# Tuning a nanobody against a DUF4326 protein

A tryptophan on a helix, with a proline and a phenylalanine on a nearby loop, marks this site on a DUF4326 domain-containing protein from a Caulobacteraceae bacterium. All structures and binding effects here are computed, not measured.

Target: MHDKTTVVHNKKTPYEIYIGRPSKWGNPFKVGIHGKRGECIELYRDWIHQPKQKELFDAAQKELKGKVLGCWCSPNPCHGDVLKEIVDSL

Starting nanobody: QVQLVESGGGSVQPGGSLRLSCVVSGYISDFIEIGWFRQVPGKGLEWVSGILGFNGRTYYADSVKGRFTISQDNAKNTVYLQMNSLKPEDTAMYYCAADSWEYIGPDGYYYWGKGTQVTVSS

Computed backbone of the complex, before any changes:
Amino acid sequence: MHDKTTVVHNKKTPYEIYIGRPSKWGNPFKVGIHGKRGECIELYRDWIHQPKQKELFDAAQKELKGKVLGCWCSPNPCHGDVLKEIVDSL
Amino acid sequence: QVQLVESGGGSVQPGGSLRLSCVVSGYISDFIEIGWFRQVPGKGLEWVSGILGFNGRTYYADSVKGRFTISQDNAKNTVYLQMNSLKPEDTAMYYCAADSWEYIGPDGYYYWGKGTQVTVSS
């Protein structure tokens, strides 16, 4: 209940933080170029956990915790699910 | 500032080969992707191939798979595009481009080279 981070469709539900492109939260890996949707999400997961992305990783935990995140793809799987996992890790 | 310098373009007959080079003024591993686009006059840019900085995976447009190979030499900060079995439809200006996604903010962008011409004709 308390401070649960959620992902919603940015055109269907009010949101607090936009997580798509061109924001810093967007997935740099593109469907059709770097694979299908699931493959691009896994690339994002691998990429954001690299040591070089520590600042972005830490920022996600600080800035996104407890927020309603808006993206284009909800309820379909998306990189927002990865951001939620990062925030929810205990 | 990121600078990209292409070389290796030229004229060849159908079935021929060329190798393009792109020297990058930074570490290849710092970029999301370094790769190649091409443009035929009067048409839009077409993505051709790319190599991801963090894991080295390579990707190709369907139109060039099996004929083109992208590679890198990290010691020389250079990305190569080996183009085999060239066809007249491969004729285009080829641009090296880099996606430096340090911040995926409102300034999503590619850095671009000046291009090198590839012409495939009899």

Numbering is sequential along each chain, not by an antibody scheme. Changes are always in the binder. Each mutant is built on and compared with the incumbent, the best design so far.

## L52G, F54Y, D99Q

Problem: In CDR2, L52 touches target F29 and L43, while F54 meets both plus D46, W47 and Q50. CDR3's D99 grazes target K30. Would you expect these changes to loosen the hold?

Solution: Yes, predicted binding is far weaker, with no reliable pose. Deleting leucine's side chain and adding a hydroxyl may spoil a hydrophobic fit.

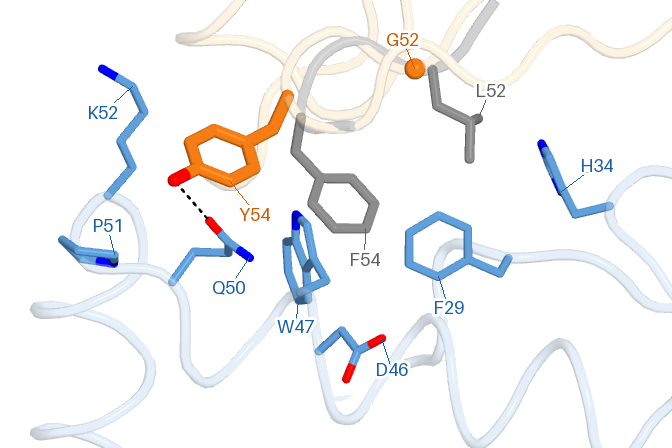
F54Y and L52G near target F29 and W47, with old side chains gray, new ones orange and target residues blue. Only one of the repeated predictions is pictured each time, with dashes for its possible hydrogen bonds; a bond that most other predictions lack is treated as absent in the text.

## F54K, Y59Q

Problem: F54 covers the target's hydrophobic patch, and CDR2's Y59 rests against target H34. Does replacing both hurt binding?

Solution: Yes, predicted binding suffers badly and the pose becomes uncertain. Flexible polar chains probably substitute poorly for rings.

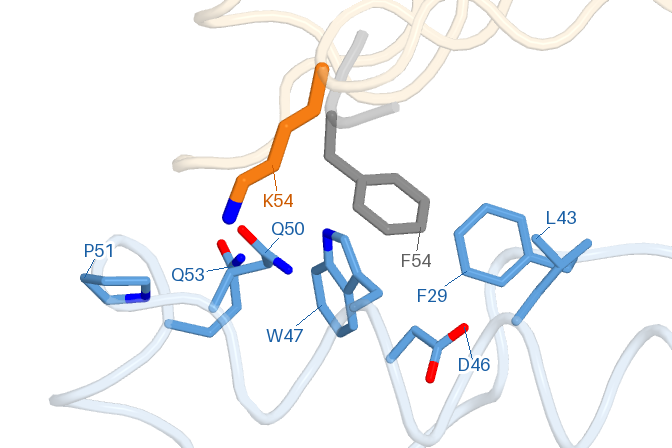
F54K, overlaid on the incumbent's pose, near target F29, L43 and W47.

## L52Y, F54L, G105S

Problem: L52 and F54 share target F29 and L43; CDR3's G105 has no lasting contact. Upgrade or downgrade?

Solution: A large predicted downgrade, without a trustworthy pose. The patch may need particular shapes as well as hydrophobicity.

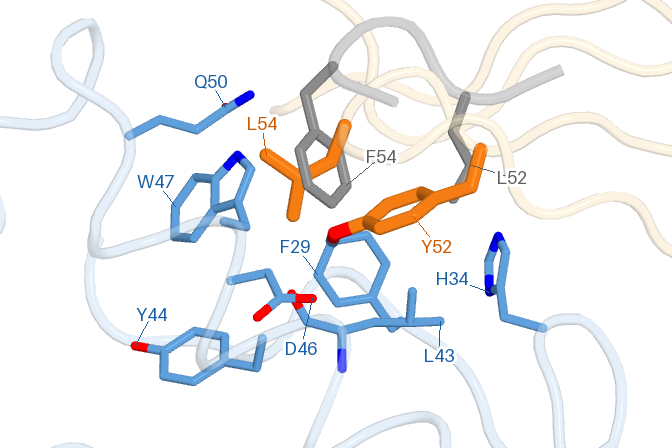
F54L and L52Y near target F29, L43 and W47.

## I32F, Y59T, G105A

Problem: CDR1's I32 lies against target P28 and W47, Y59 meets target H34, and G105 is free. Which way does affinity shift?

Solution: Sharply downward, the prediction says, with placement unresolved. Phenylalanine may crowd the site, or threonine may fall short of H34.

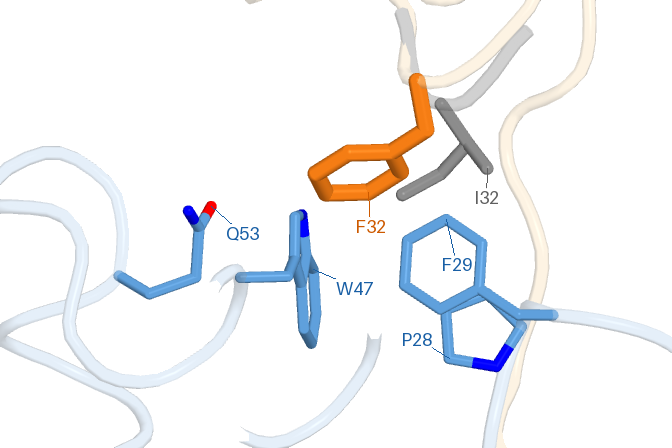
I32F, overlaid on the incumbent's pose, near target P28 and W47.

## L52F, I104R, G105T

Problem: L52 contacts target F29 and L43, CDR3's I104 brushes target R21 and P22, and G105 lacks a partner. Should the hold loosen?

Solution: Yes, greatly in the model, which finds no dependable pose. Extra bulk at 52, or arginine near the target's positive R21, could be responsible.

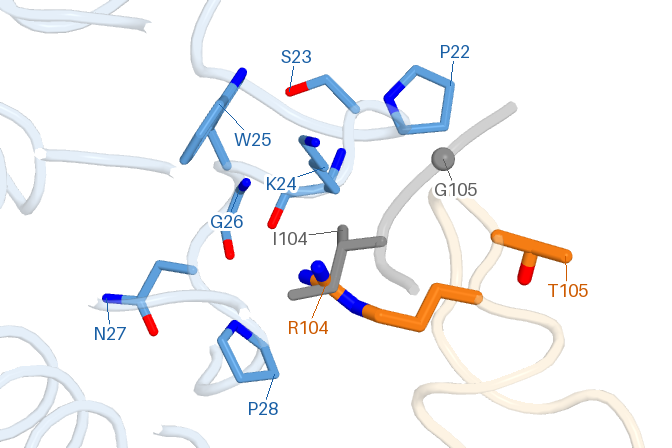
I104R and G105T, overlaid on the incumbent's pose, near target P22 and K24.

## E33D, Y103N, I104L

Problem: CDR1's E33 hydrogen-bonds to target H34. In CDR3, Y103 skims target K24, and I104 skims R21 and P22. Does this mutant harm binding?

Solution: Yes, predicted binding falls steeply, and docking is uncertain. Aspartate, one carbon shorter, may not reach H34.

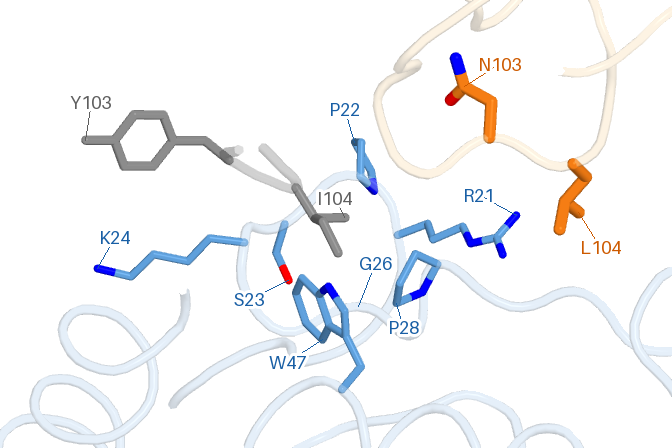
I104L and Y103N, overlaid on the incumbent's pose, near target R21 and K24.

## S29D, G105L

Problem: CDR1's S29 hydrogen-bonds to target K52, while G105 holds nothing. Is this a step up or down?

Solution: A step down in predicted binding. D29 forms a salt bridge with K52, and L105 grazes target R21. These contacts don't explain the loss, though binder D30 already pairs with K52, so another acid may add little.

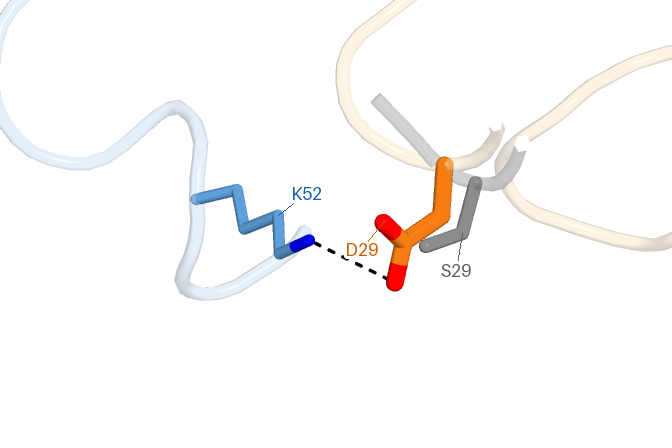
S29D beside target K52.

## W101H, I104L

Problem: CDR3's W101 leans on target R21, P28 and W47; I104 just reaches R21 and P22. Predict the direction of affinity.

Solution: Upward; computed affinity rises, making this the incumbent. H101 hydrogen-bonds to the backbone of target K24 and touches K24, W47 and L56. L104 settles against target G26 and P28. Binder L52 gains target H34, and G105's backbone hydrogen-bonds to target R21. A smaller, polar ring may let CDR3 reseat, though neither change is tested alone.

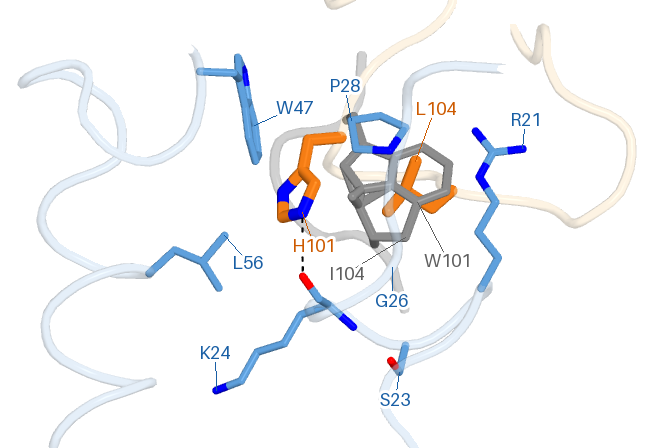
W101H and I104L near target K24, P28 and W47.

## E33I, R57A, G105W

Problem: E33 and G105's backbone hydrogen-bond to target H34 and R21 respectively; CDR2's R57 brushes target L43. Would you expect a looser hold?

Solution: Yes, a far looser one is predicted, with no clear pose. Isoleucine cannot replace E33's hydrogen bond, and tryptophan may crowd the loop.

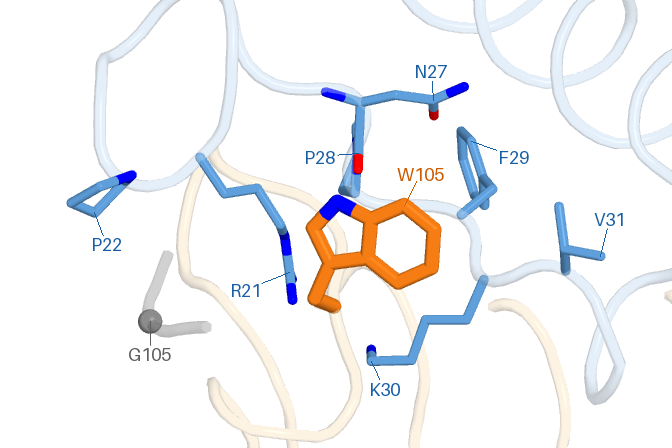
G105W, overlaid on the incumbent's pose, near target R21 and P22.

## N55D, L104F, Y109R

Problem: CDR2's N55 grazes target L43, L104 sits on target G26 and P28, and CDR3's Y109 skims target K30 and I33. Does binding suffer?

Solution: Yes, severely in the prediction, leaving the pose in doubt. The new charges may be repelled by target D46 and K30, or phenylalanine may not fit.

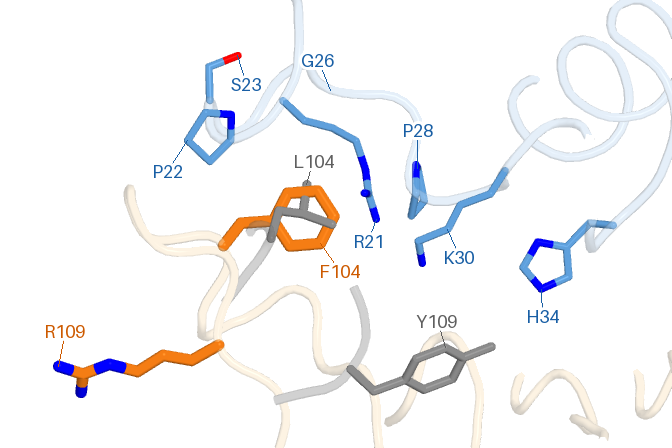
L104F and Y109R near target P28 and K30.

## Y59D, D99G, P106Y

Problem: Y59 touches target H34, D99 now forms a salt bridge with target K30, and CDR3's P106 brushes target R21. Upgrade or downgrade?

Solution: A major predicted downgrade, with no settled placement. Losing a ring, a charge pair and proline's stiffness could each contribute.

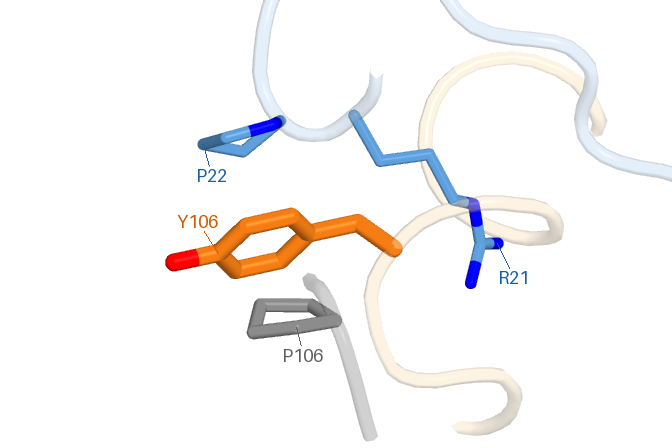
P106Y, overlaid on the incumbent's pose, near target R21 and P22.

## N55Q, Y109F

Problem: N55 lightly touches target L43, as Y109 does target K30 and I33. Where does affinity go?

Solution: Expected affinity plunges, and no convincing pose emerges. Such faint contacts don't explain why two conservative changes cost so much.

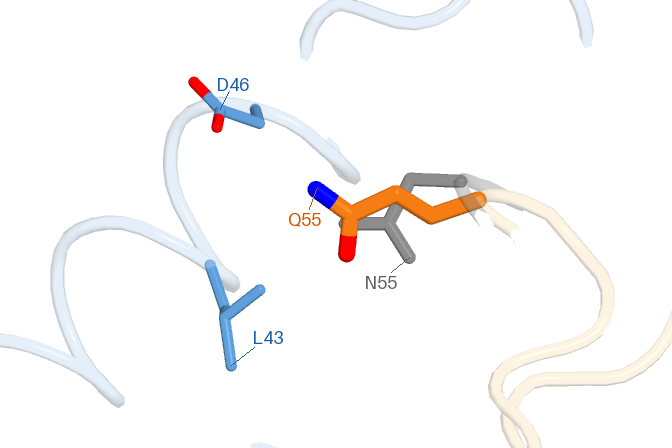
N55Q near target L43 and D46.

## Y59L, P106R

Problem: Y59 rests on target H34, and P106 grazes target R21. Does the hold slacken?

Solution: Yes, the modelled hold is far weaker. L59 still meets H34, and R106 skims target P22. Leucine may replace the ring poorly, or arginine may bring unwelcome charge to a basic loop.

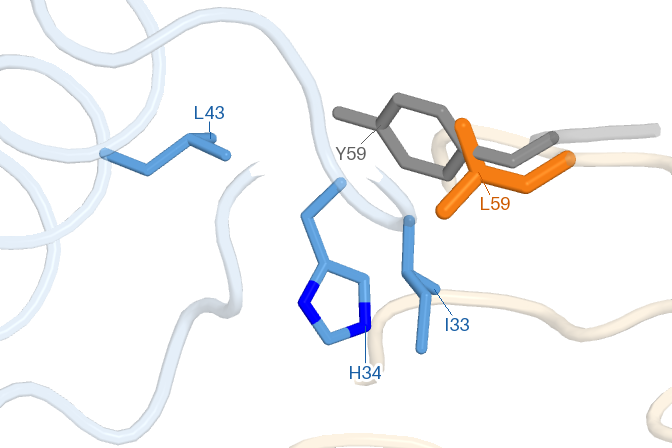
Y59L near target I33 and H34.

## Y59S, H101T, L104F

Problem: Y59 contacts target H34, H101 engages target K24, W47 and L56, and L104 covers target G26 and P28. Do these changes hurt?

Solution: Yes, predicted binding drops heavily, without a credible pose. Serine and threonine may be too short, and L104F appears in a second losing mutant.

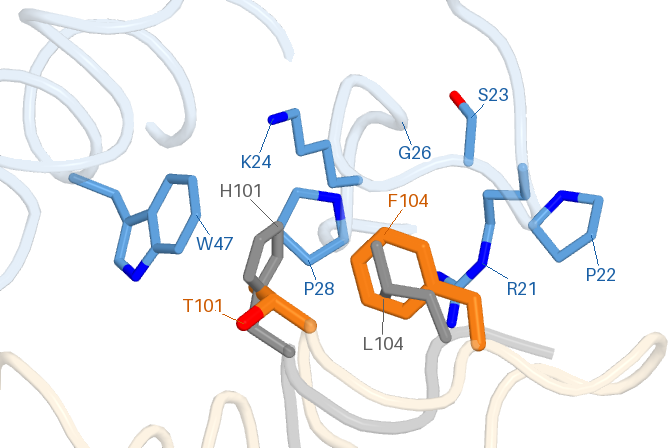
L104F and H101T near target K24, P28 and W47.

## G105T, D107W

Problem: G105's backbone hydrogen-bonds to target R21; CDR3's D107 has no stable partner. Is this an upgrade?

Solution: Yes, a predicted upgrade, and the new incumbent. T105 only grazes R21 and W107 makes no consistent contact, but binder Y109 now presses against target K30. The benefit may come indirectly, through loop shape. G105T's earlier loss may therefore reflect its companions.

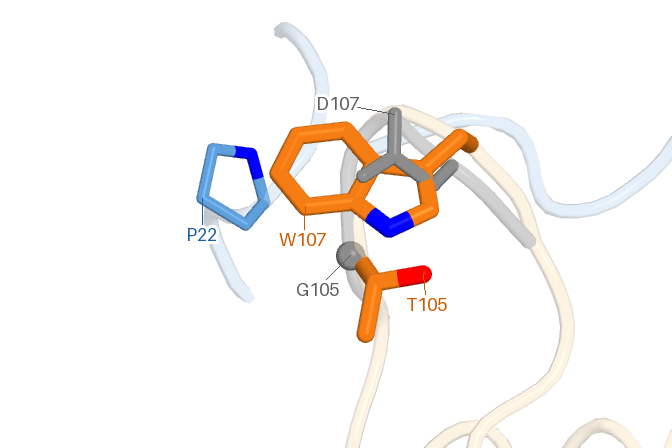
G105T and D107W near target P22.

## Y59F, T105D

Problem: Y59 lies against target H34, and T105 brushes target R21. Which way does affinity move?

Solution: Downward, as computed. F59 keeps H34, while D105 has no lasting partner. Binder Y103 and W107 gain target K24 and P22 respectively, but H101 loses L56 and Y109 loses K30. CDR3 seems to shift unfavorably, though the missing hydroxyl at 59 could also matter.

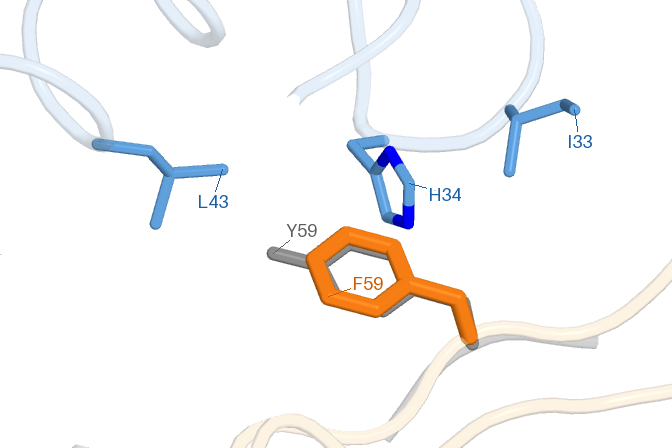
Y59F near target I33 and H34.

## I34V, G56R, Y103I

Problem: I34 in CDR1, G56 in CDR2 and Y103 in CDR3 all lack persistent target contacts. Would you expect the hold to loosen?

Solution: No, the predicted hold tightens, and this becomes the incumbent. The new residues make no regular contacts either, so contacts don't explain the gain.

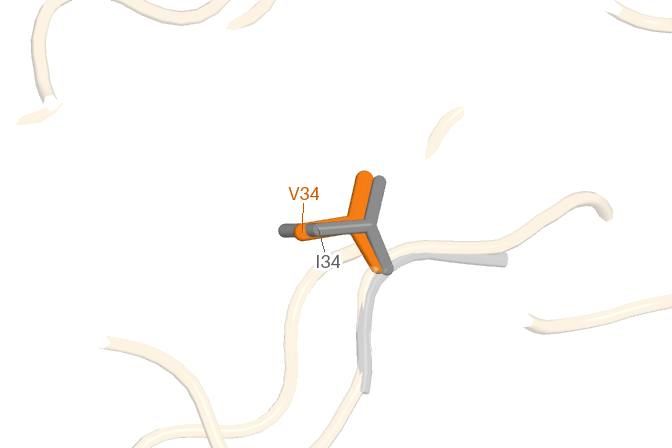
I34V, with no target residue close enough to draw.

## What this target wants

The best design carries I34V, G56R, W101H, Y103I, I104L, G105T and D107W. It has a confidently modelled interface and is predicted to bind far better than the start.

Final nanobody: QVQLVESGGGSVQPGGSLRLSCVVSGYISDFIEVGWFRQVPGKGLEWVSGILGFNRRTYYADSVKGRFTISQDNAKNTVYLQMNSLKPEDTAMYYCAADSHEILTPWGYYYWGKGTQVTVSS

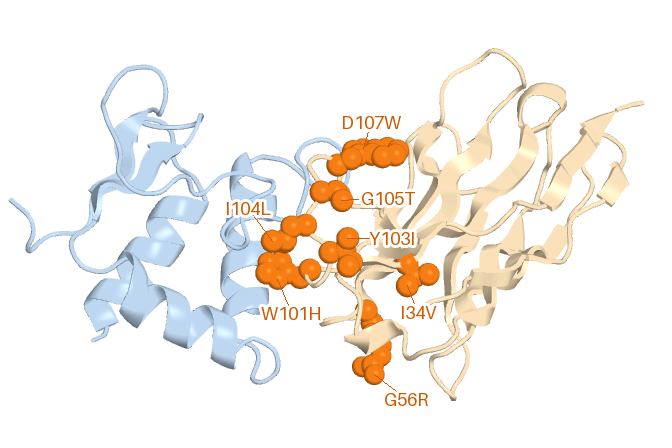
The final complex, with the target pale blue, the binder pale orange and changed side chains as orange spheres.

Because changes always come in groups, preferences at single positions are inferences. The predictions favor a hydrophobic center: binder I32, L52 and F54 over target P28, F29, L43 and W47. Nearby, the binder's own framework W47 meets target I33, while binder E33 and Y59 hold target H34.

Polar partners suit the target's lysines: binder S29 and D30 for K52, and D99 for K30, which also meets Y109 and the backbone of W107. CDR3 fares best with a compact hydrogen-bonding ring, H101, and an aliphatic L104, both ending up against target K24, with P106 on target P22.

The predictions argue against resizing the hydrophobic center, replacing E33 or Y59, putting phenylalanine at 104, or adding positive charge near target R21 and K30. Even conservative changes at the rim warrant caution.